Interviewer: The target is an HPt domain-containing protein from Pseudomonadota, or possibly one domain of it: MPTTPPPPPINRHWVLEQIGDDEDLLREIAAVFMLDSPDLRQRLADCLSSGDAAALHATAHCAKSAVGNFGSPLAVAAAVALEEAAKTGDTAALPALTTQLCSALLSVEEALQREVLNP

The starting design is a 70-residue minibinder: SRAEELRSRIQGVLKFFFGYFAVKNKYEAAMAAGRYGEAREHKEELDRNAETYQEKLRELRRLIRQLEAL

Folding the sequences together gives this model.
Amino acid sequence: MPTTPPPPPINRHWVLEQIGDDEDLLREIAAVFMLDSPDLRQRLADCLSSGDAAALHATAHCAKSAVGNFGSPLAVAAAVALEEAAKTGDTAALPALTTQLCSALLSVEEALQREVLNP
Amino acid sequence: SRAEELRSRIQGVLKFFFGYFAVKNKYEAAMAAGRYGEAREHKEELDRNAETYQEKLRELRRLIRQLEAL
């Protein structure tokens, strides 16, 4: 059986469909994410190191909303997984899931640079 | 803080855009379904917001630049 390729980090065509093919708006929304995502990654690391599961849950929820704007199923799934683990107290899973979400956020950043901001 | 104020204002501007395009999607669905009265109402709402759309895009650019400067 051939393996299914992973979904791309973003779906540019899907996003444009949601915003009426407005290329200027896409660039501005991407610019907001490029400002927000490093702060989200830092907050995730800080929440994990402090043991603040409620803050970790809230930050994962913010990340889910932010990546959902770009048709980012892998990043959304990573955010949902962390959100659920923080909610249910699965503390043994939190370090790996936090790393997974941070990596997914970086992948979205790189894809936006490549496909939207510097195409 | 100033950064939090700017992010809150940016969130408000993004909410305007996603609301605008939710209406645009409803317009297109109504047109495709032959619900022309509904479509006309949505079109009128889009037309009323066309100038605001351009103002919000300019505001978004200004807010991003201000946030970058912090």

How does it sit?

Designer: Its two helices lie against a mostly helical surface. On helix 1, R7 forms salt bridges with target D36 and D39, while I10, F17 and F18 meet target V32, L25 and N69 respectively, and F21 covers the area around target I19. Helix 2 runs along target D22, L25, E28, V32 and L35. All structures and effects on binding here are computed, so they are presumably reasonable guesses, but none is measured.

Interviewer: Each trial is compared with the best design so far, the incumbent. The first swap is F to T at position 21, where the ring touches target Q18, I19, G20 and L25. Does it compromise recognition?

Designer: Yes, predicted recognition suffers, and the variant has no reliable placement. Threonine is probably too small to cover that patch.

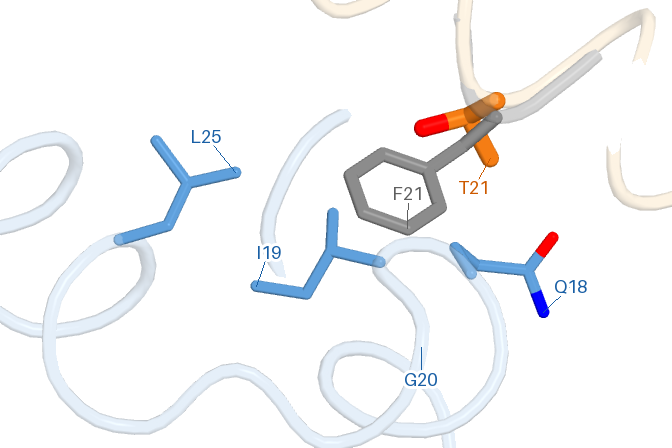
F to T at position 21, overlaid on the earlier pose, with the old side chain gray, the new one orange and target Q18, I19, G20 and L25 blue. These views use one predicted model apiece and draw its polar contacts as dashes; some don't hold up in repeat predictions, and the text doesn't count them.

Interviewer: Binder I10 rests on target V32. Is I to V at position 10 an upgrade?

Designer: More of a sidegrade in the predictions, so I10 stays. Valine still reaches V32, and binder R7 adds packing against target D39. Isoleucine's extra carbon seems to matter little.

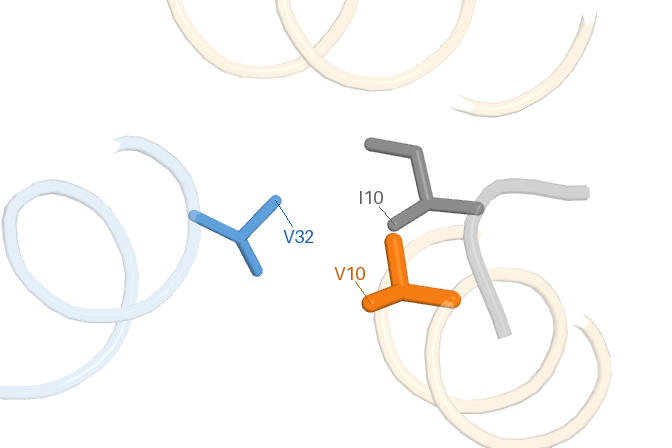
I to V at position 10, beside target V32.

Interviewer: Take L to S at position 14 with F to Y at position 21. The leucine grazes target I29 and V32, and the phenylalanine covers the patch around target I19. Gain, loss or no change?

Designer: A predicted loss, with an uncertain pose. Both swaps put a hydroxyl near nonpolar surface, which may be costly, but I cannot separate their effects.

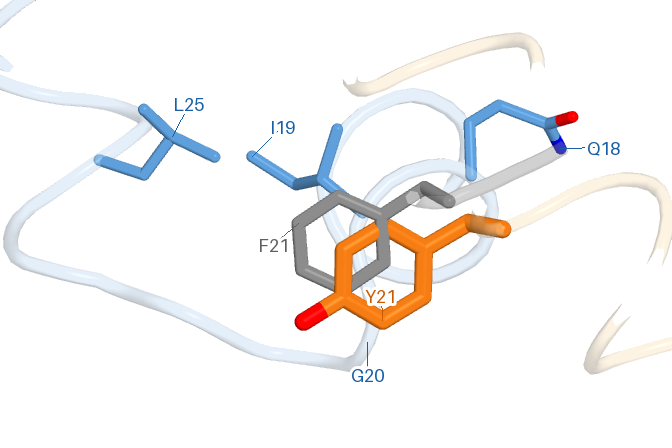
F to Y at position 21, with target Q18, I19, G20 and L25.

Interviewer: Binder R61 lies against target E28 and forms a salt bridge with it. Does R to W at position 61 compromise recognition?

Designer: Yes, modelled recognition is poorer, and no trustworthy pose emerges. Tryptophan is bulky and neutral, so losing the charge pair is a plausible cause.

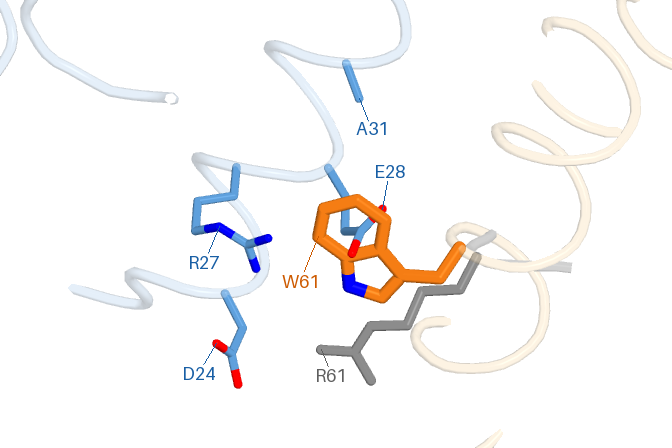
R to W at position 61, overlaid on the earlier pose, with target D24, R27, E28 and A31.

Interviewer: Now N to R at position 25 with L to F at position 60. The asparagine just brushes target Q18, and the leucine leans on target E28. Is the pair an upgrade?

Designer: Yes, a large predicted upgrade, and both swaps enter the incumbent. R25 hydrogen-bonds to the backbone of target E17, while F60 spreads across target L25, E28 and I29. Binder Q11 gains contacts with target S65 and N69, and binder F18 with target W14, though binder Y53 loses its hydrogen bond to target D22. Longer reach and broader packing may both help, but neither swap can take the credit alone.

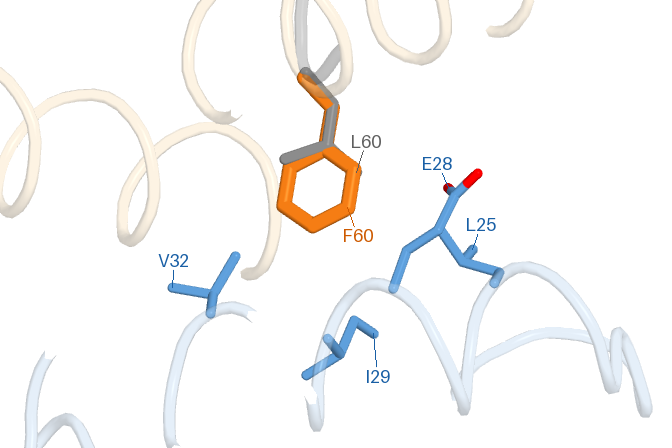
L to F at position 60, with the old binder overlaid on the new pose beside target L25, E28, I29 and V32.

Interviewer: Binder F17 sits against target L25. Gain, loss or no change from F to N at position 17?

Designer: A large computed loss, leaving the binder's placement in doubt. A small polar amide is presumably a poor partner for leucine.

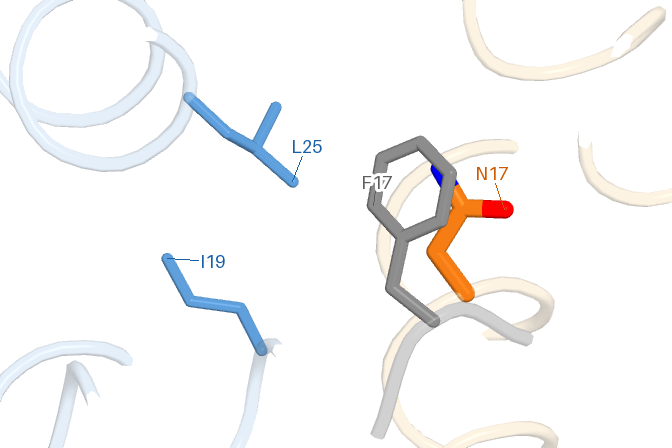
F to N at position 17, with target I19 and L25.

Interviewer: Binder I64 contacts target V32. Does I to A at position 64 compromise recognition?

Designer: No, predicted recognition improves greatly, and A64 is carried forward. Alanine hardly reaches V32, so the contacts don't explain the gain. Perhaps a smaller side chain lets the neighbouring binder F60 settle better.

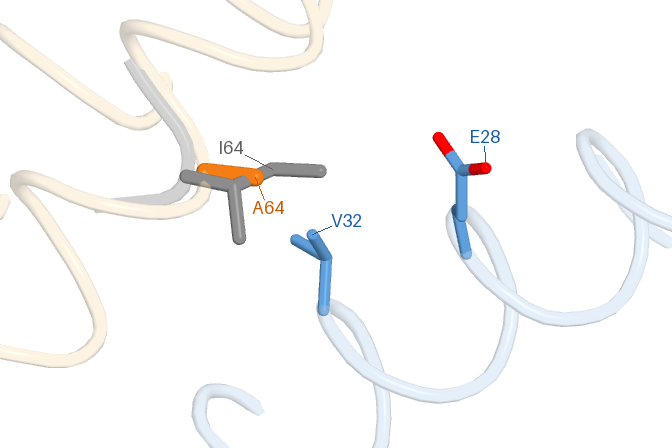
I to A at position 64, with target E28 and V32.

Interviewer: In this incumbent, E4 forms a salt bridge with target R43, and Q11 touches target S65 and hydrogen-bonds to target N69. Is E to Q at position 4 with Q to T at position 11 an upgrade?

Designer: No, a predicted downgrade. Q4 only skims R43, and T11 only skims S65. The salt bridge and the hydrogen bond both disappear, and either could account for the drop.

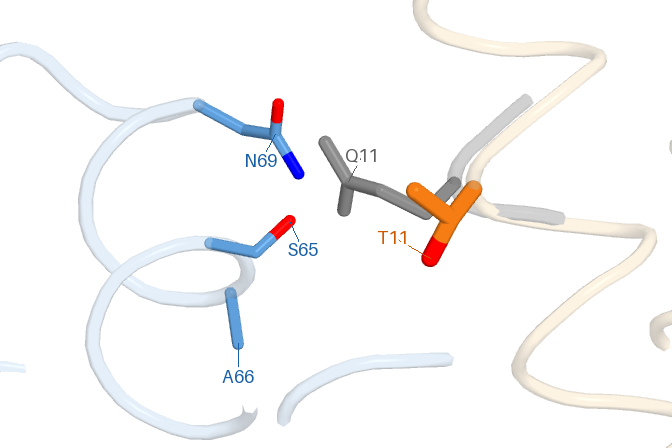
Q to T at position 11, with target S65, A66 and N69.

Interviewer: Binder L14 now nestles against target I29 and N69. Gain, loss or no change from L to A at position 14?

Designer: A large loss, as modelled. Alanine keeps just a faint contact with N69. Binder F21 also loses target Q18, and binder F60 loses target L25, which suggests that the leucine helps seat both helices.

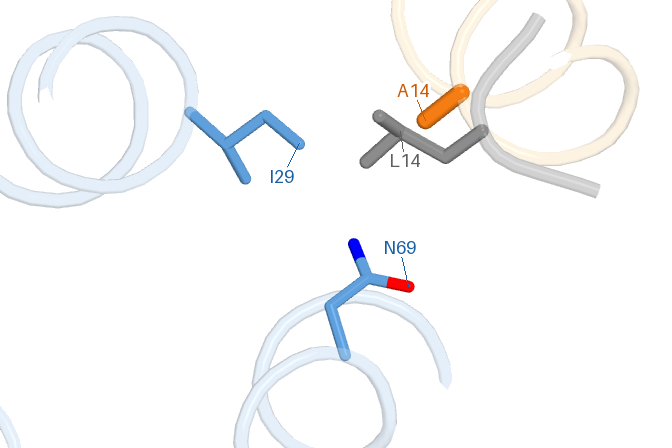
L to A at position 14, with target I29 and N69.

Interviewer: Consider S to D at position 8 with Q to E at position 11. The serine has no consistent partner, while the glutamine meets target S65 and N69. Is recognition compromised?

Designer: No, predicted recognition is about the same, and the incumbent stands. D8 finds no partner either, and E11 keeps both the S65 contact and the hydrogen bond to N69. Glutamate matches glutamine's length and also accepts hydrogen bonds, which probably lets it stand in.

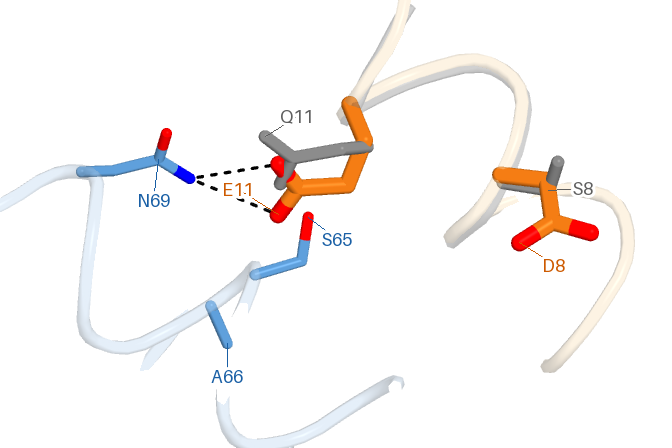
Q to E at position 11 and S to D at position 8, with target S65, A66 and N69.

Interviewer: Binder R25 hydrogen-bonds to target Q18 and the backbone of target E17. Is R to L at position 25 an upgrade?

Designer: No, a steep predicted downgrade. Leucine makes no lasting contact with the target. Its side chain cannot donate hydrogen bonds, so this end of the helix likely loses an anchor.

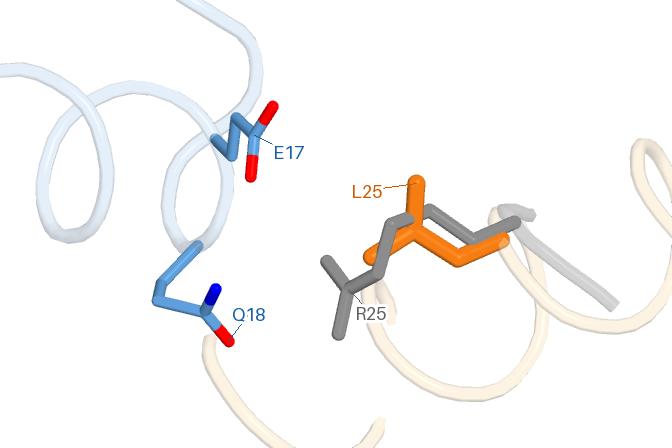
R to L at position 25, with target E17 and Q18.

Interviewer: Back to binder Q11, with its hold on target S65 and N69. Gain, loss or no change from Q to I at position 11?

Designer: A large predicted loss. Isoleucine just grazes S65, and the hydrogen bond to N69 is gone. Together with the threonine and glutamate variants, this suggests that the position needs both reach and a polar tip.

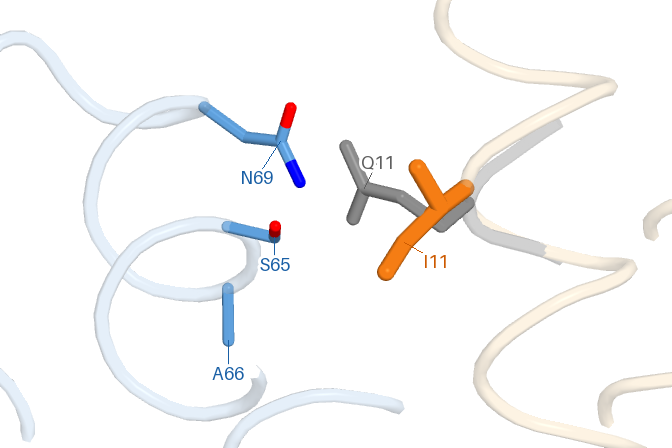
Q to I at position 11, with target S65, A66 and N69.

Interviewer: Does R to S at position 25, replacing the arginine bonded to target E17 and Q18, compromise recognition?

Designer: Yes, recognition is expected to weaken, though less than with leucine. Serine has no stable contact either. It is probably too short to bridge the gap, but may suit the polar surroundings better than leucine does.

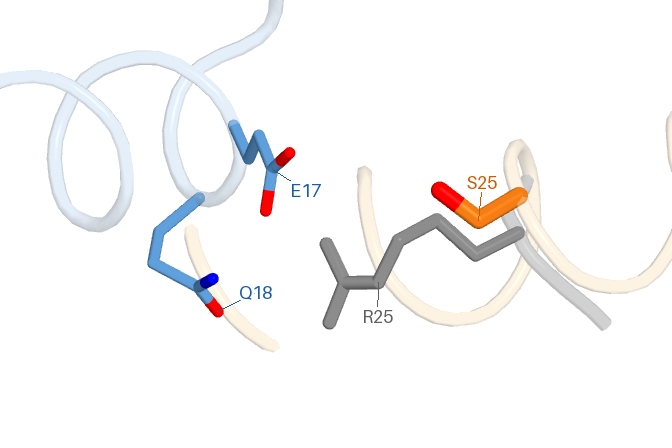
R to S at position 25, with target E17 and Q18.

Interviewer: Next comes Q to T at position 11 with F to Q at position 18. Binder Q11 meets target S65 and N69, and binder F18 fits against target W14, Q18, I19 and N69. Is that an upgrade?

Designer: No, a computed downgrade. T11 has no steady partner, and the binder's new glutamine only brushes target Q18 and N69. Lost hydrogen bonding and lost ring packing could each contribute.

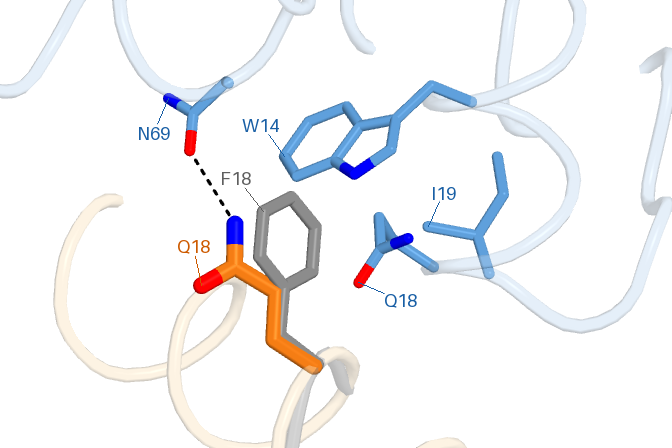
F to Q at position 18, with target W14, Q18, I19 and N69.

Interviewer: And at that same patch around target W14 and I19, gain, loss or no change from F to L at position 18 alone?

Designer: A large loss in predicted binding. Leucine retains only a glancing contact with target Q18. Being hydrophobic is apparently not enough, and the broad, flat ring seems needed to span this patch. The contacts don't explain why the preceding pair costs less.

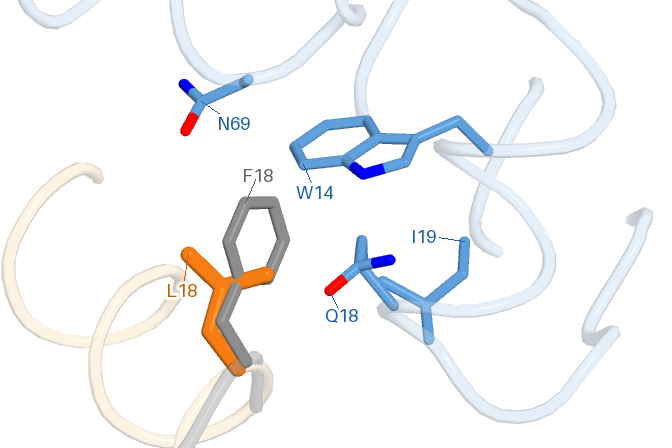
F to L at position 18, with target W14, Q18, I19 and N69.

Interviewer: Binder R7 lies on target D36, forms salt bridges with D36 and D39, and sits close to target R43. Does R to V at position 7 compromise recognition?

Designer: No, modelled recognition improves, and V7 joins the incumbent. Valine still rests against D36. Removing a positive charge near R43 may outweigh the lost salt bridges, which are often worth little when exposed to water.

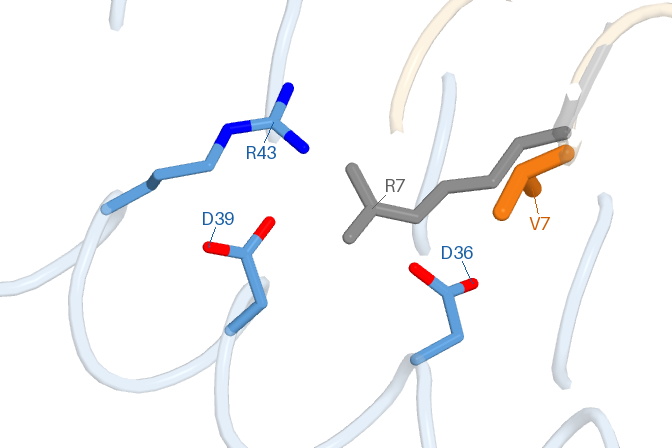
R to V at position 7, with target D36, D39 and R43.

Interviewer: Binder F17 still leans on target L25. Is F to H at position 17 an upgrade?

Designer: No, a predicted downgrade, so F17 stays. Histidine makes only light contact with target Q18 and L25. Like asparagine, it is smaller and more polar than phenylalanine, which probably suits this nonpolar spot poorly.

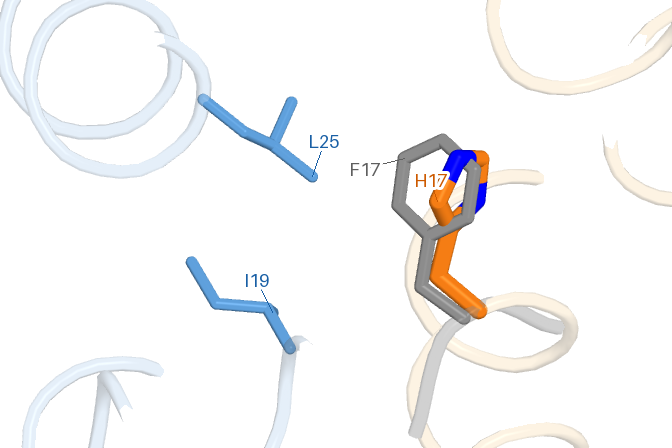
F to H at position 17, with target I19 and L25.

Interviewer: Which design ranks highest overall?

Designer: The one carrying R to V at position 7, N to R at position 25, L to F at position 60 and I to A at position 64. It is predicted to bind far better than the start, with a confidently modelled interface: SRAEELVSRIQGVLKFFFGYFAVKRKYEAAMAAGRYGEAREHKEELDRNAETYQEKLREFRRLARQLEAL

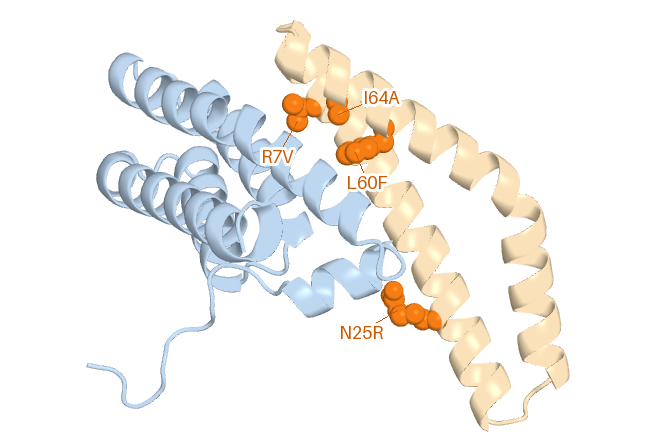
The final complex, with the target pale blue, the binder pale orange and the side chains that differ from the start as orange spheres.

Interviewer: So what does this target want from a binder?

Designer: The predictions favor a hydrophobic centre, with leucine at binder position 14 and phenylalanines at 17, 18 and 21 covering target W14, I19, L25 and I29. Binder F60 extends that surface, though its benefit is only seen together with R25.

Around the centre, they favor long polar side chains: arginine at 25 for target E17 and Q18, glutamine or possibly glutamate at 11 for target N69, and arginine at 61 for target E28. Glutamate at 4 may help by pairing with target R43. Elsewhere, modest side chains do well: alanine at 64, valine at 7, and isoleucine or valine at 10.

They argue against smaller or more polar residues in the centre, short or greasy ones at 11 and 25, tryptophan at 61, and probably bulk at 64 or a positive charge beside target R43.